# Side-chain replacements in an antibody Fv directed at an AlpA family regulator

The site considered here, on an AlpA family transcriptional regulator from Paracoccaceae, poses a problem of mixed chemistry. Acidic side chains on a helix lie near arginines and leucines on strands and loops, so a binder must accommodate both signs of charge and nonpolar surface within one footprint.

The target sequence is: MDKNRLLSRDEVAEIYGISKRFLETAAMRDASPPAVRLGHRTVRYRVADIEAWIEAQTGTTTDRSGSG

The starting antibody Fv is: VH: QVQLQESGPGLVAPSQSLSITCTVSGFPLTDAIINWVRQPPGKGLEWLGMIEGEDQAFYNSALKSRLSISKDNSKSQVFLKMNSLHTDDTARYYCARQDDDRLDYWGQGTTLTVSS VL: DIVLTQSPASLSASVGETVTITCRASGNLYNSLAWYQQKQGKSPQLLVYYASKLADGVPSRFSGSGSGTQYSLKINSLQPDDFGSYYCQHEDDILFTFGGGTKLEIK

The predicted pose of the binder on its target:
Amino acid sequence: MDKNRLLSRDEVAEIYGISKRFLETAAMRDASPPAVRLGHRTVRYRVADIEAWIEAQTGTTTDRSGSG
Amino acid sequence: QVQLQESGPGLVAPSQSLSITCTVSGFPLTDAIINWVRQPPGKGLEWLGMIEGEDQAFYNSALKSRLSISKDNSKSQVFLKMNSLHTDDTARYYCARQDDDRLDYWGQGTTLTVSS
Amino acid sequence: DIVLTQSPASLSASVGETVTITCRASGNLYNSLAWYQQKQGKSPQLLVYYASKLADGVPSRFSGSGSGTQYSLKINSLQPDDFGSYYCQHEDDILFTFGGGTKLEIK
């Protein structure tokens, strides 16, 4: 998939298995995926940013458990 | 009530430029996403472009070299400009508000005829 | 670039019949598909979004379905007010694309 392509929340959920509820509430957490804001409550996600975010979540388990 | 209304010149000669204004009411234009769509007589809908809440515009790649979309938030107006008009640009031109990935409110449209 | 192909291009039906209109995509739409109704001489109006969700005020005799590259709009028990043109639409990397339309005419 083109790394510069911008995806909706529904597309991210269908492609990567990240729930829409997680994406909608991620701004209240420190580890939210980067988002591009187009307007009032309308966001998109760049493929490169989502994939980098997923890679960061699947890094060494000690790093993930220690970041709290 | 949410409303959008297009206004334009009606009739324009080939090679000239088009300017159409979309006036919105019932919602703030700031942070809104407004799209332009046209429909030639008896034909389907063609997406032209959109302008998002921080004034960046995106265009149909086939028409990008001739299109410009801008807005004035204080006047609640969005502007479509198209250069180098041809008779194939004859169509009804609509503005429409975007909600996520769909267009929830449309103007009545304004007809442009390109004829010598 | 995603291409949307609607079929049939035109359809004749009687009041009370059930009809189905299809939209086929050149690639996966991930259920990001909308349907619009355009009555003669009027602007388009949103009917369905996210493939199957009805827009506010749309009668339940309209329904959308499908996944992947194949989507359908079904109209049960046609009313006189349902005749007109129908368009599917997808957003691909910010850019909108419409299907070619289906004209629904009274028989």
């Amino acid at each position: 998939m083109d790394k510069n392509r911008l995806l909706s929340r529904d597309e991210v959920a269908e492609i990567y298995g990240i729930s829409k509820r997680f994406l909608e509430t991620a701004a209240m957490r420190d580890a939210s995926p980067p988002a591009v804001r187009l307007g009032h409550r309308t966001v998109r996600y760049r493929v490169a940013d989502i994939e980098a975010w997923i890679e960061a979540q699947t890094g060494t388990t000690t790093d993930r458990s220690g970041s709290g | 009530q949410v409303q959008l209304q297009e206004s334009g010149p009606g009739l324009v000669a080939p090679s000239q430029s088009l300017s159409i204004t979309c006036t919105v009411s019932g919602f703030p234009l700031t942070d809104a996403i407004i799209n332009w769509v046209r429909q030639p007589p008896g034909k389907g809908l063609e997406w032209l472009g959109m302008i998002e809440g921080e004034d960046q515009a995106f265009y149909n790649s086939a028409l990008k070299s001739r299109l410009s979309i801008s807005k004035d938030n204080s006047k609640s107006q969005v502007f479509l400009k198209m250069n180098s008009l041809h008779t194939d640009d004859t169509a009804r031109y609509y503005c429409a508000r975007q909600d996520d990935d769909r267009l929830d409110y449309w103007g009545q449209g304004t007809t442009l005829t390109v004829s010598s | 670039d995603i291409v949307l192909t609607q079929s049939p291009a035109s359809l004749s039906a009687s009041v009370g019949e059930t009809v189905t209109i299809t939209c086929r995509a050149s690639g996966n739409l991930y259920n990001s598909l909308a349907w619009y109704q355009q009555k003669q001489g009027k602007s388009p109006q949103l009917l369905v979004y996210y493939a199957s969700k009805l827009a506010d005020g749309v009668p339940s005799r309209f329904s959308g379905s499908g996944s992947g590259t194949q989507y359908s709009l079904k109209i049960n028990s046609l009313q006189p007010d349902d005749f007109g043109s129908y368009y599917c639409q997808h957003e691909d990397d910010i850019l909108f694309t419409f299907g070619g339309g289906t004209k629904l005419e009274i028989k």

Numbering runs sequentially along each chain, and antibody residues are identified as heavy or light. All structures and outcomes below are computed rather than measured.

In the starting model, the heavy chain meets the target around Leu38 to Thr42, while the light chain covers target Arg5, Leu6 and the acidic helix. Both chains form salt bridges with target Arg44. Each variant is compared with the parent sequence, meaning the best design up to that point.

## Heavy Glu52Asp

Heavy Glu52Asp, in CDR-H2, is expected to help and is carried forward. Either side chain rests against target Leu38. Aspartate keeps the charge with one less methylene and may fit more easily beside the strand, although the unchanged contact does not establish why.

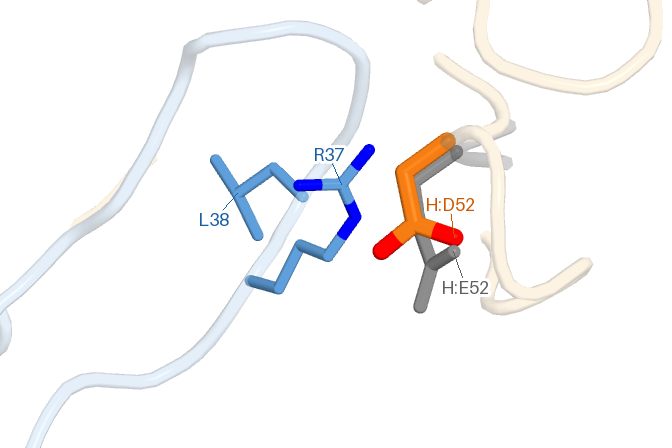
Heavy Glu52Asp beside target Arg37 and Leu38, with the old side chain gray, the new one orange and target residues blue. Here and below, any dashes link polar atoms that lie close in one sampled model; some don't hold up in repeat predictions, and the text doesn't count them.

## Heavy Asp31Glu

In CDR-H1, heavy Asp31Glu is expected to hurt, and the parent sequence stands. The aspartate forms a salt bridge with target Arg37 and lies against target His40. Glutamate keeps only the main-chain hydrogen bond to His40, and light Ile94 loses contact with target Leu38. Since the charge is conserved, the extra length probably misplaces the carboxylate.

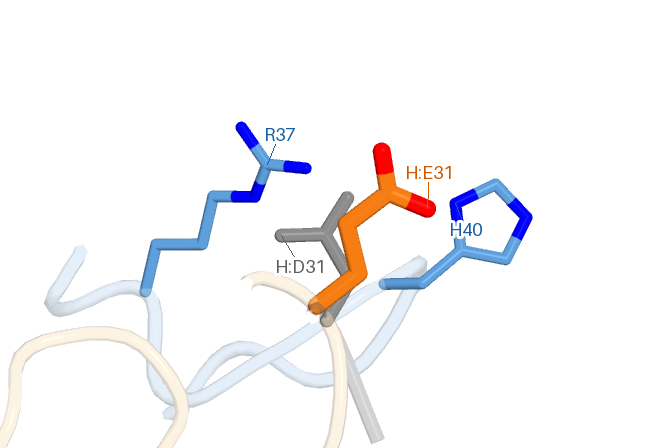
Heavy Asp31Glu with target Arg37 and His40.

## Heavy Gly53Val / light Asn31Lys

Combining heavy Gly53Val with light Asn31Lys is expected to hurt, so neither is kept. The CDR-H2 valine preserves the backbone hydrogen bond to target Leu38 and adds contact with target Gly39, but heavy Asp31 loses its salt bridge to target Arg37. The CDR-L1 lysine, like the asparagine, only grazes target Glu14. The valine's bulk may disturb its neighbours, though the replacements are not separated.

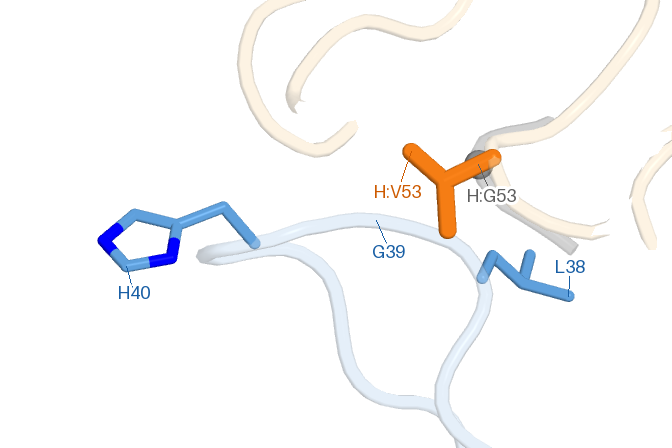
Heavy Gly53Val with target Leu38, Gly39 and His40.

## Heavy Ile33Asn

Heavy Ile33Asn is expected to hurt greatly and is discarded. This CDR-H1 isoleucine covers target Leu38, Gly39 and Thr42, whereas the asparagine variant cannot be placed reliably on the target. A polar amide is presumably a poor substitute for branched hydrocarbon on this patch.

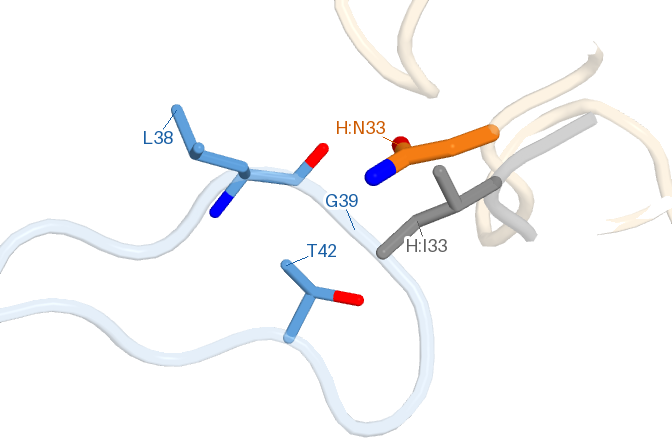
Heavy Ile33Asn with target Leu38, Gly39 and Thr42.

## Heavy Asp31Glu/Gly53Val / light Asp93Ser

The variant carrying heavy Asp31Glu/Gly53Val and light Asp93Ser is expected to hurt binding severely and is dropped. Heavy Glu31 loses the bridge to target Arg37 and the backbone bond to target His40, while heavy Val53 again meets target Gly39. In CDR-L3, serine preserves the aspartate's contacts with target Arg5 and Leu6. The lost interactions point toward the heavy chain without isolating a cause.

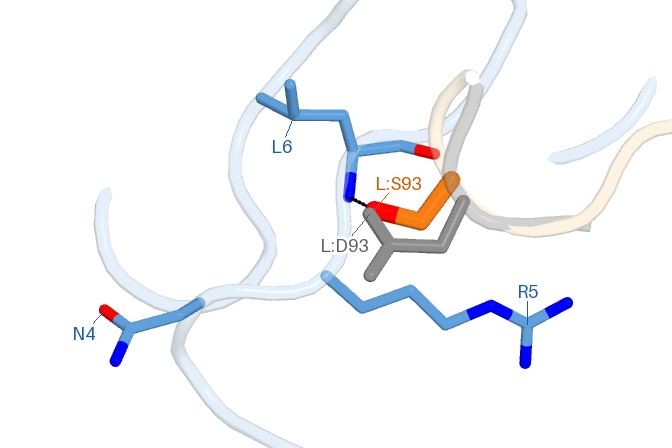
Light Asp93Ser with target Asn4, Arg5 and Leu6.

## Light Tyr30Asn

Light Tyr30Asn, in CDR-L1, is expected to hurt substantially, so the tyrosine stays. Its ring spans target Met1, Glu11, Glu14 and Ile15. Asparagine reaches only the glutamates, and light Tyr50 also loses contact with target Asp10. Uncovering the nonpolar methionine and isoleucine plausibly accounts for much of the cost.

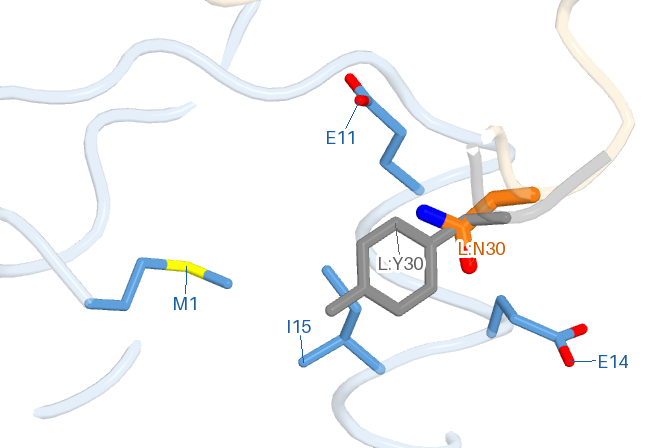
Light Tyr30Asn with target Met1, Glu11, Glu14 and Ile15.

## Light Asp93Glu

Light Asp93Glu is expected to hurt greatly and is not retained. The aspartate lies against target Arg5 and hydrogen-bonds to the backbone of target Leu6; with glutamate, no dependable arrangement of the complex emerges. A carboxylate held farther out may be unable to pair with that backbone, but this remains conjecture.

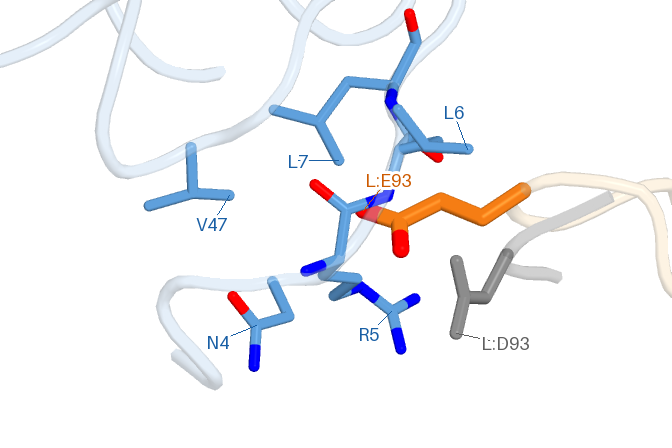
Light Asp93Glu laid onto the parent's pose, with target Asn4, Arg5, Leu6, Leu7 and Val47.

## Light Asn31Lys/Ser32Asn/Asp92Tyr

Together, light Asn31Lys/Ser32Asn/Asp92Tyr are expected to help, and this variant becomes the parent sequence. In CDR-L1, light Lys31 turns a marginal contact with target Glu14 into a salt bridge, and light Asn32 hydrogen-bonds to target Glu11 where serine had no consistent partner. In CDR-L3, light Tyr92 exchanges a salt bridge with target Arg5 for packing against it. A cation and an amide suit the acidic helix, and aromatic rings often lie well against arginine, but no single replacement can take the credit.

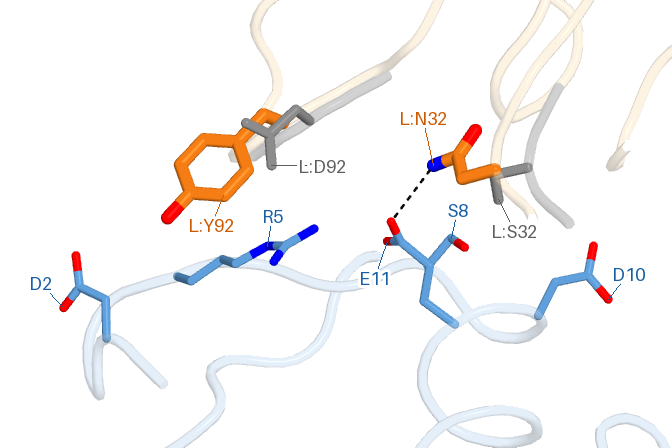
Light Ser32Asn/Asp92Tyr with target Asp2, Arg5, Ser8, Asp10 and Glu11.

## Light Ile94Phe

In CDR-L3, light Ile94Phe is expected to hurt severely and is set aside. Both side chains touch target Leu6, Leu38 and Arg44, but the surroundings shift. Heavy Ile33 loses target Gly39, light Tyr50 loses its hydrogen bond to target Glu14, and target Arg41 pairs with heavy Asp99 while approaching the like-charged heavy Arg97. The larger ring may force the antibody to sit differently.

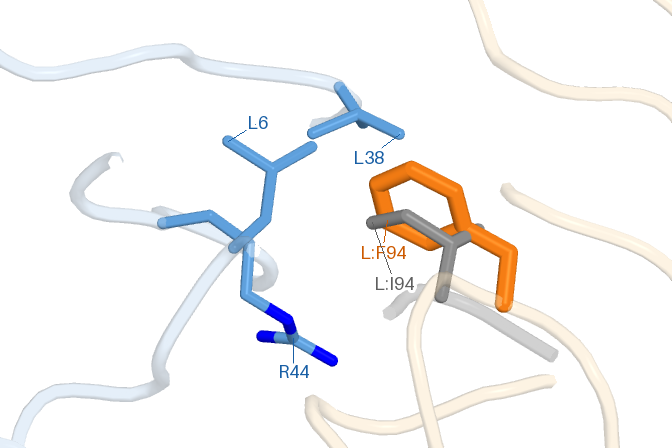
Light Ile94Phe with target Leu6, Leu38 and Arg44.

## Heavy Met50Tyr

Heavy Met50Tyr is expected to hurt greatly, leaving the parent sequence unchanged. Either residue at this CDR-H2 position merely brushes target Leu38. Elsewhere, heavy Asp100 gains a backbone hydrogen bond with target Thr42, and light Lys53 nears the like-charged target Lys20. These contacts do not readily explain so large a loss.

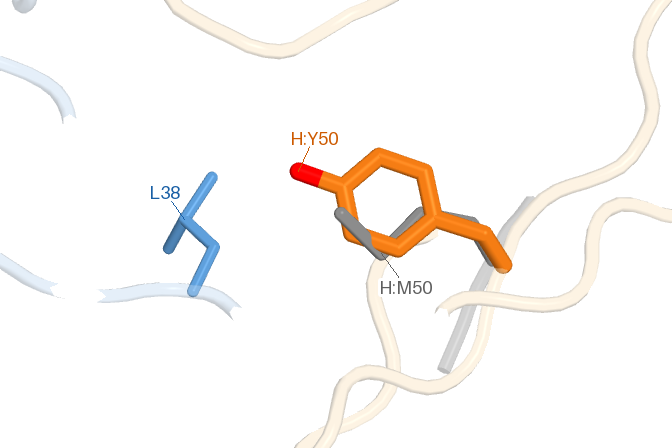
Heavy Met50Tyr with target Leu38.

## Heavy Ile33Thr / light Lys31His

Pairing heavy Ile33Thr with light Lys31His is expected to hurt substantially, and both are dropped. Threonine trades the packing on target Leu38, Gly39 and Thr42 for a hydrogen bond to the Leu38 backbone. Histidine still touches target Glu14, but a hydrogen bond replaces the salt bridge. New contacts elsewhere, including a bridge from heavy Asp99 to target Arg41, do not compensate. Lost nonpolar contact would agree with heavy Ile33Asn, although the histidine may contribute.

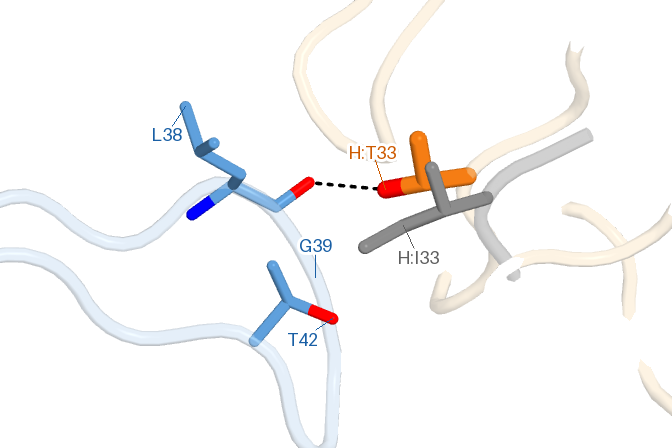
Heavy Ile33Thr with target Leu38, Gly39 and Thr42.

## Heavy Asp100Asn / light Glu91Arg

Heavy Asp100Asn with light Glu91Arg is expected to hurt severely and is not adopted. The original acids, in CDR-H3 and CDR-L3, each bridge to target Arg44. Asparagine removes a like-charge approach to target Asp10 and hydrogen-bonds to both Asp10 and Arg44. The new arginine pairs with target Glu11 but places positive charge beside Arg44, and heavy Asp31 loses its backbone bond to target His40. Depriving Arg44 of its countercharges probably outweighs the gains.

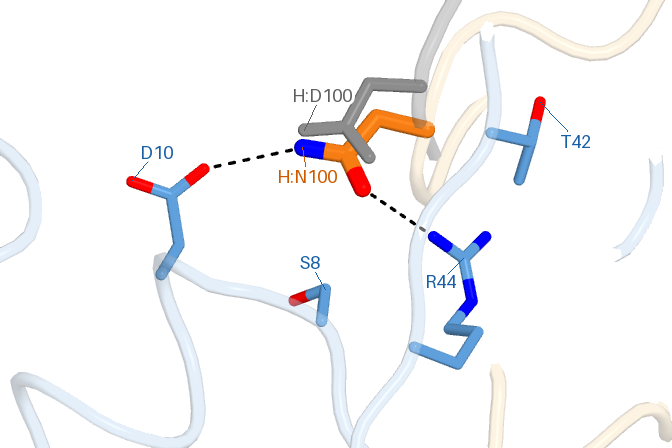
Heavy Asp100Asn with target Ser8, Asp10, Thr42 and Arg44.

## Light Tyr50Arg/Tyr92His

Little change is expected from light Tyr50Arg/Tyr92His, so the parent sequence remains. In CDR-L2, arginine keeps contact with target Asp10 but lacks the tyrosine's hydrogen bonds to that residue's backbone and to target Glu14. Histidine, like tyrosine, lies against target Arg5. Both positions appear tolerant, unless opposing effects cancel.

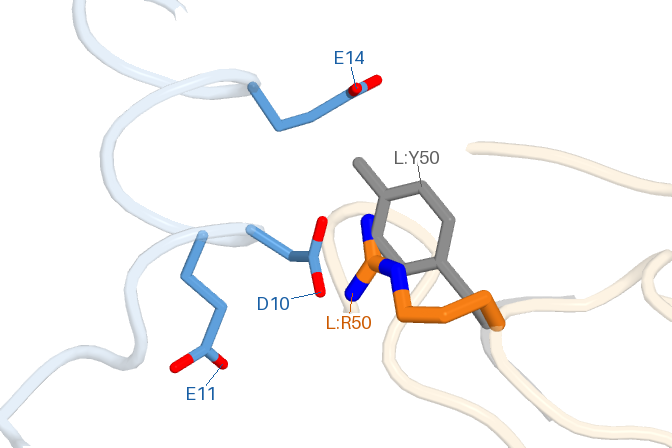
Light Tyr50Arg with target Asp10, Glu11 and Glu14.

## Light Asn32Ser/Asp93Ser

Light Asn32Ser/Asp93Ser is expected to help and gives the new parent sequence. The restored light Ser32 touches target Glu11 without the amide's hydrogen bond, and light Tyr50 gains packing on target Glu14. Light Ser93 maintains contact with target Arg5 and the bond to the target Leu6 backbone. A hydroxyl may supply that bond at a lower desolvation cost than a carboxylate, though either replacement could drive the gain. Light Asp93Ser appeared earlier in a much poorer variant, which shows how little a combination reveals about one member.

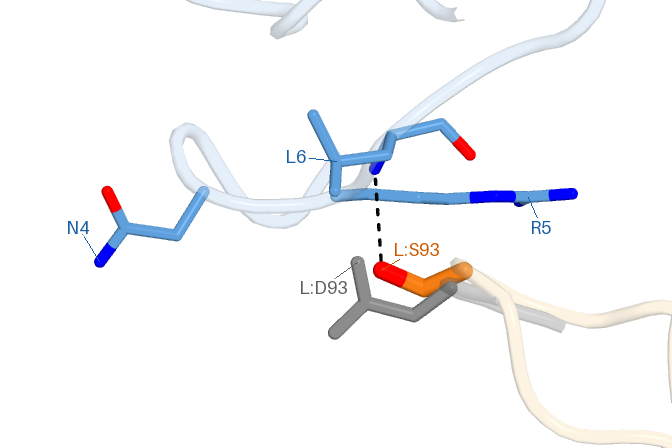
Light Asp93Ser with target Asn4, Arg5 and Leu6.

## Light Leu29Ala/Tyr92Arg

The light Leu29Ala/Tyr92Arg pair is expected to hurt and is discarded. In CDR-L1, leucine and alanine alike scarcely reach target Glu11. Light Arg92 still lies against target Arg5 but now brings like charge to it, while light Ser93 loses contact with Arg5 and light Tyr50 its packing on target Glu14. Repulsion is a plausible cause, as is weaker support of the loop by alanine.

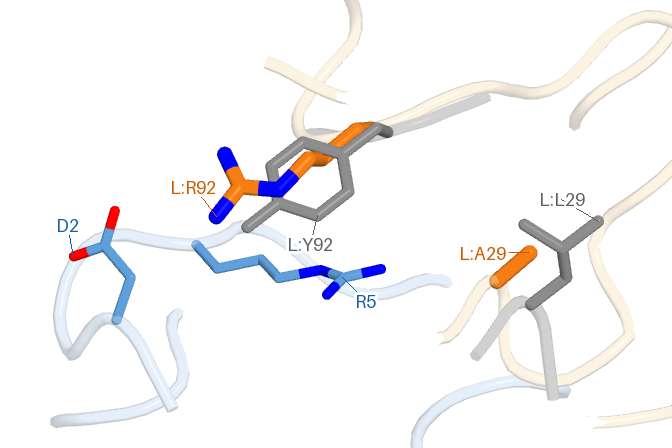
Light Leu29Ala/Tyr92Arg with target Asp2 and Arg5.

## Light Tyr30Phe

Light Tyr30Phe is expected to be roughly neutral, and tyrosine is retained. Both rings cover target Met1, Glu14 and Ile15. Taken with the asparagine variant, this suggests that the broad ring matters and the hydroxyl is dispensable.

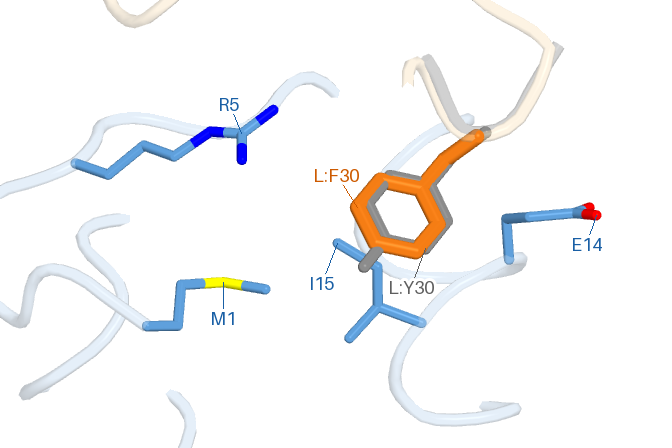
Light Tyr30Phe with target Met1, Arg5, Glu14 and Ile15.

## Light Ser32Trp

Light Ser32Trp is expected to hurt greatly and is rejected. Serine touches only target Glu11; tryptophan also reaches target Ser8 and Asp10 and hydrogen-bonds to Ser8, while light Tyr50 loses its packing on target Glu14. Despite the wider contact, the indole may crowd the interface or shield target carboxylates from water.

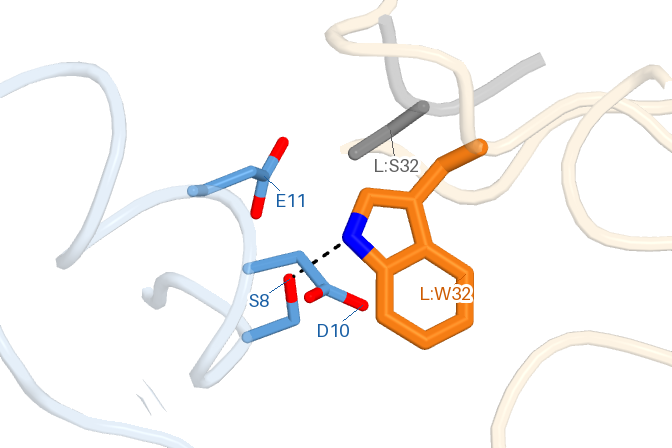
Light Ser32Trp with target Ser8, Asp10 and Glu11.

## Light Ser93Met

Light Ser93Met is expected neither to help nor to hurt appreciably, so serine stays. Methionine gives up the backbone hydrogen bond to target Leu6 and instead extends along target Asn4, Arg5 and Leu6. Light Asn28 and Tyr30 gain contact with Arg5, and light Ser32 hydrogen-bonds to target Glu11, but light Tyr30 and Tyr50 no longer pack against target Glu14. The gains and losses appear to balance.

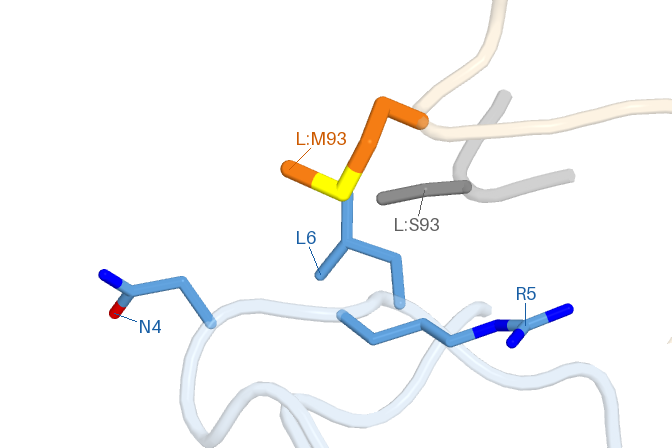
Light Ser93Met with target Asn4, Arg5 and Leu6.

## Heavy Glu52Asp / light Asn31Lys/Asp92Tyr/Asp93Ser

The best design overall carries heavy Glu52Asp and light Asn31Lys/Asp92Tyr/Asp93Ser. It is predicted to bind far better than the starting Fv, and its interface is modelled with confidence.

Its sequence is: VH: QVQLQESGPGLVAPSQSLSITCTVSGFPLTDAIINWVRQPPGKGLEWLGMIDGEDQAFYNSALKSRLSISKDNSKSQVFLKMNSLHTDDTARYYCARQDDDRLDYWGQGTTLTVSS VL: DIVLTQSPASLSASVGETVTITCRASGNLYKSLAWYQQKQGKSPQLLVYYASKLADGVPSRFSGSGSGTQYSLKINSLQPDDFGSYYCQHEYSILFTFGGGTKLEIK

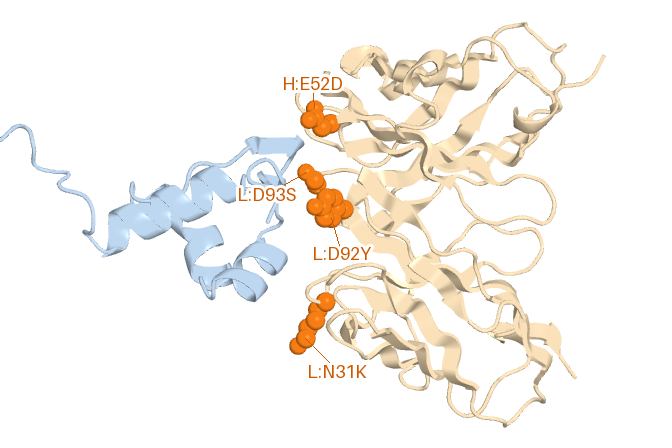
The final complex, with the target pale blue, the antibody pale orange and side chains that differ from the start as orange spheres.

The predictions favor a binder that covers the target's nonpolar patches with closely fitted side chains. These are heavy Ile33 on target Leu38, Gly39 and Thr42, light Ile94 on target Leu6 and Leu38, and tyrosine or phenylalanine at light 30 over target Met1 and Ile15.

Around these patches, they favor acids facing two of the target's arginines: heavy Asp100 and light Glu91 at Arg44, and heavy Asp31 and Glu54 at Arg37. Aspartate is preferred to glutamate at heavy 31 and 52, and glycine suffices at heavy 53 for backbone pairing with target Leu38. Target Arg5 accepts a ring at light 92 beside an uncharged serine or methionine at light 93. Light Ser32 and Tyr50 meet the acidic helix. Light Lys31 is supported only as part of a combination, and its salt bridge is not among the final contacts.

The predictions disfavor small polar residues at heavy 33 or light 30, bulky aromatics at heavy 50, light 32 or light 94, and glutamate at light 93. On the evidence of combined replacements, they also disfavor positive charge beside target Arg5 or Arg44. Across the site, a side chain of suitable size and charge is expected to serve better than one that simply touches more of the target.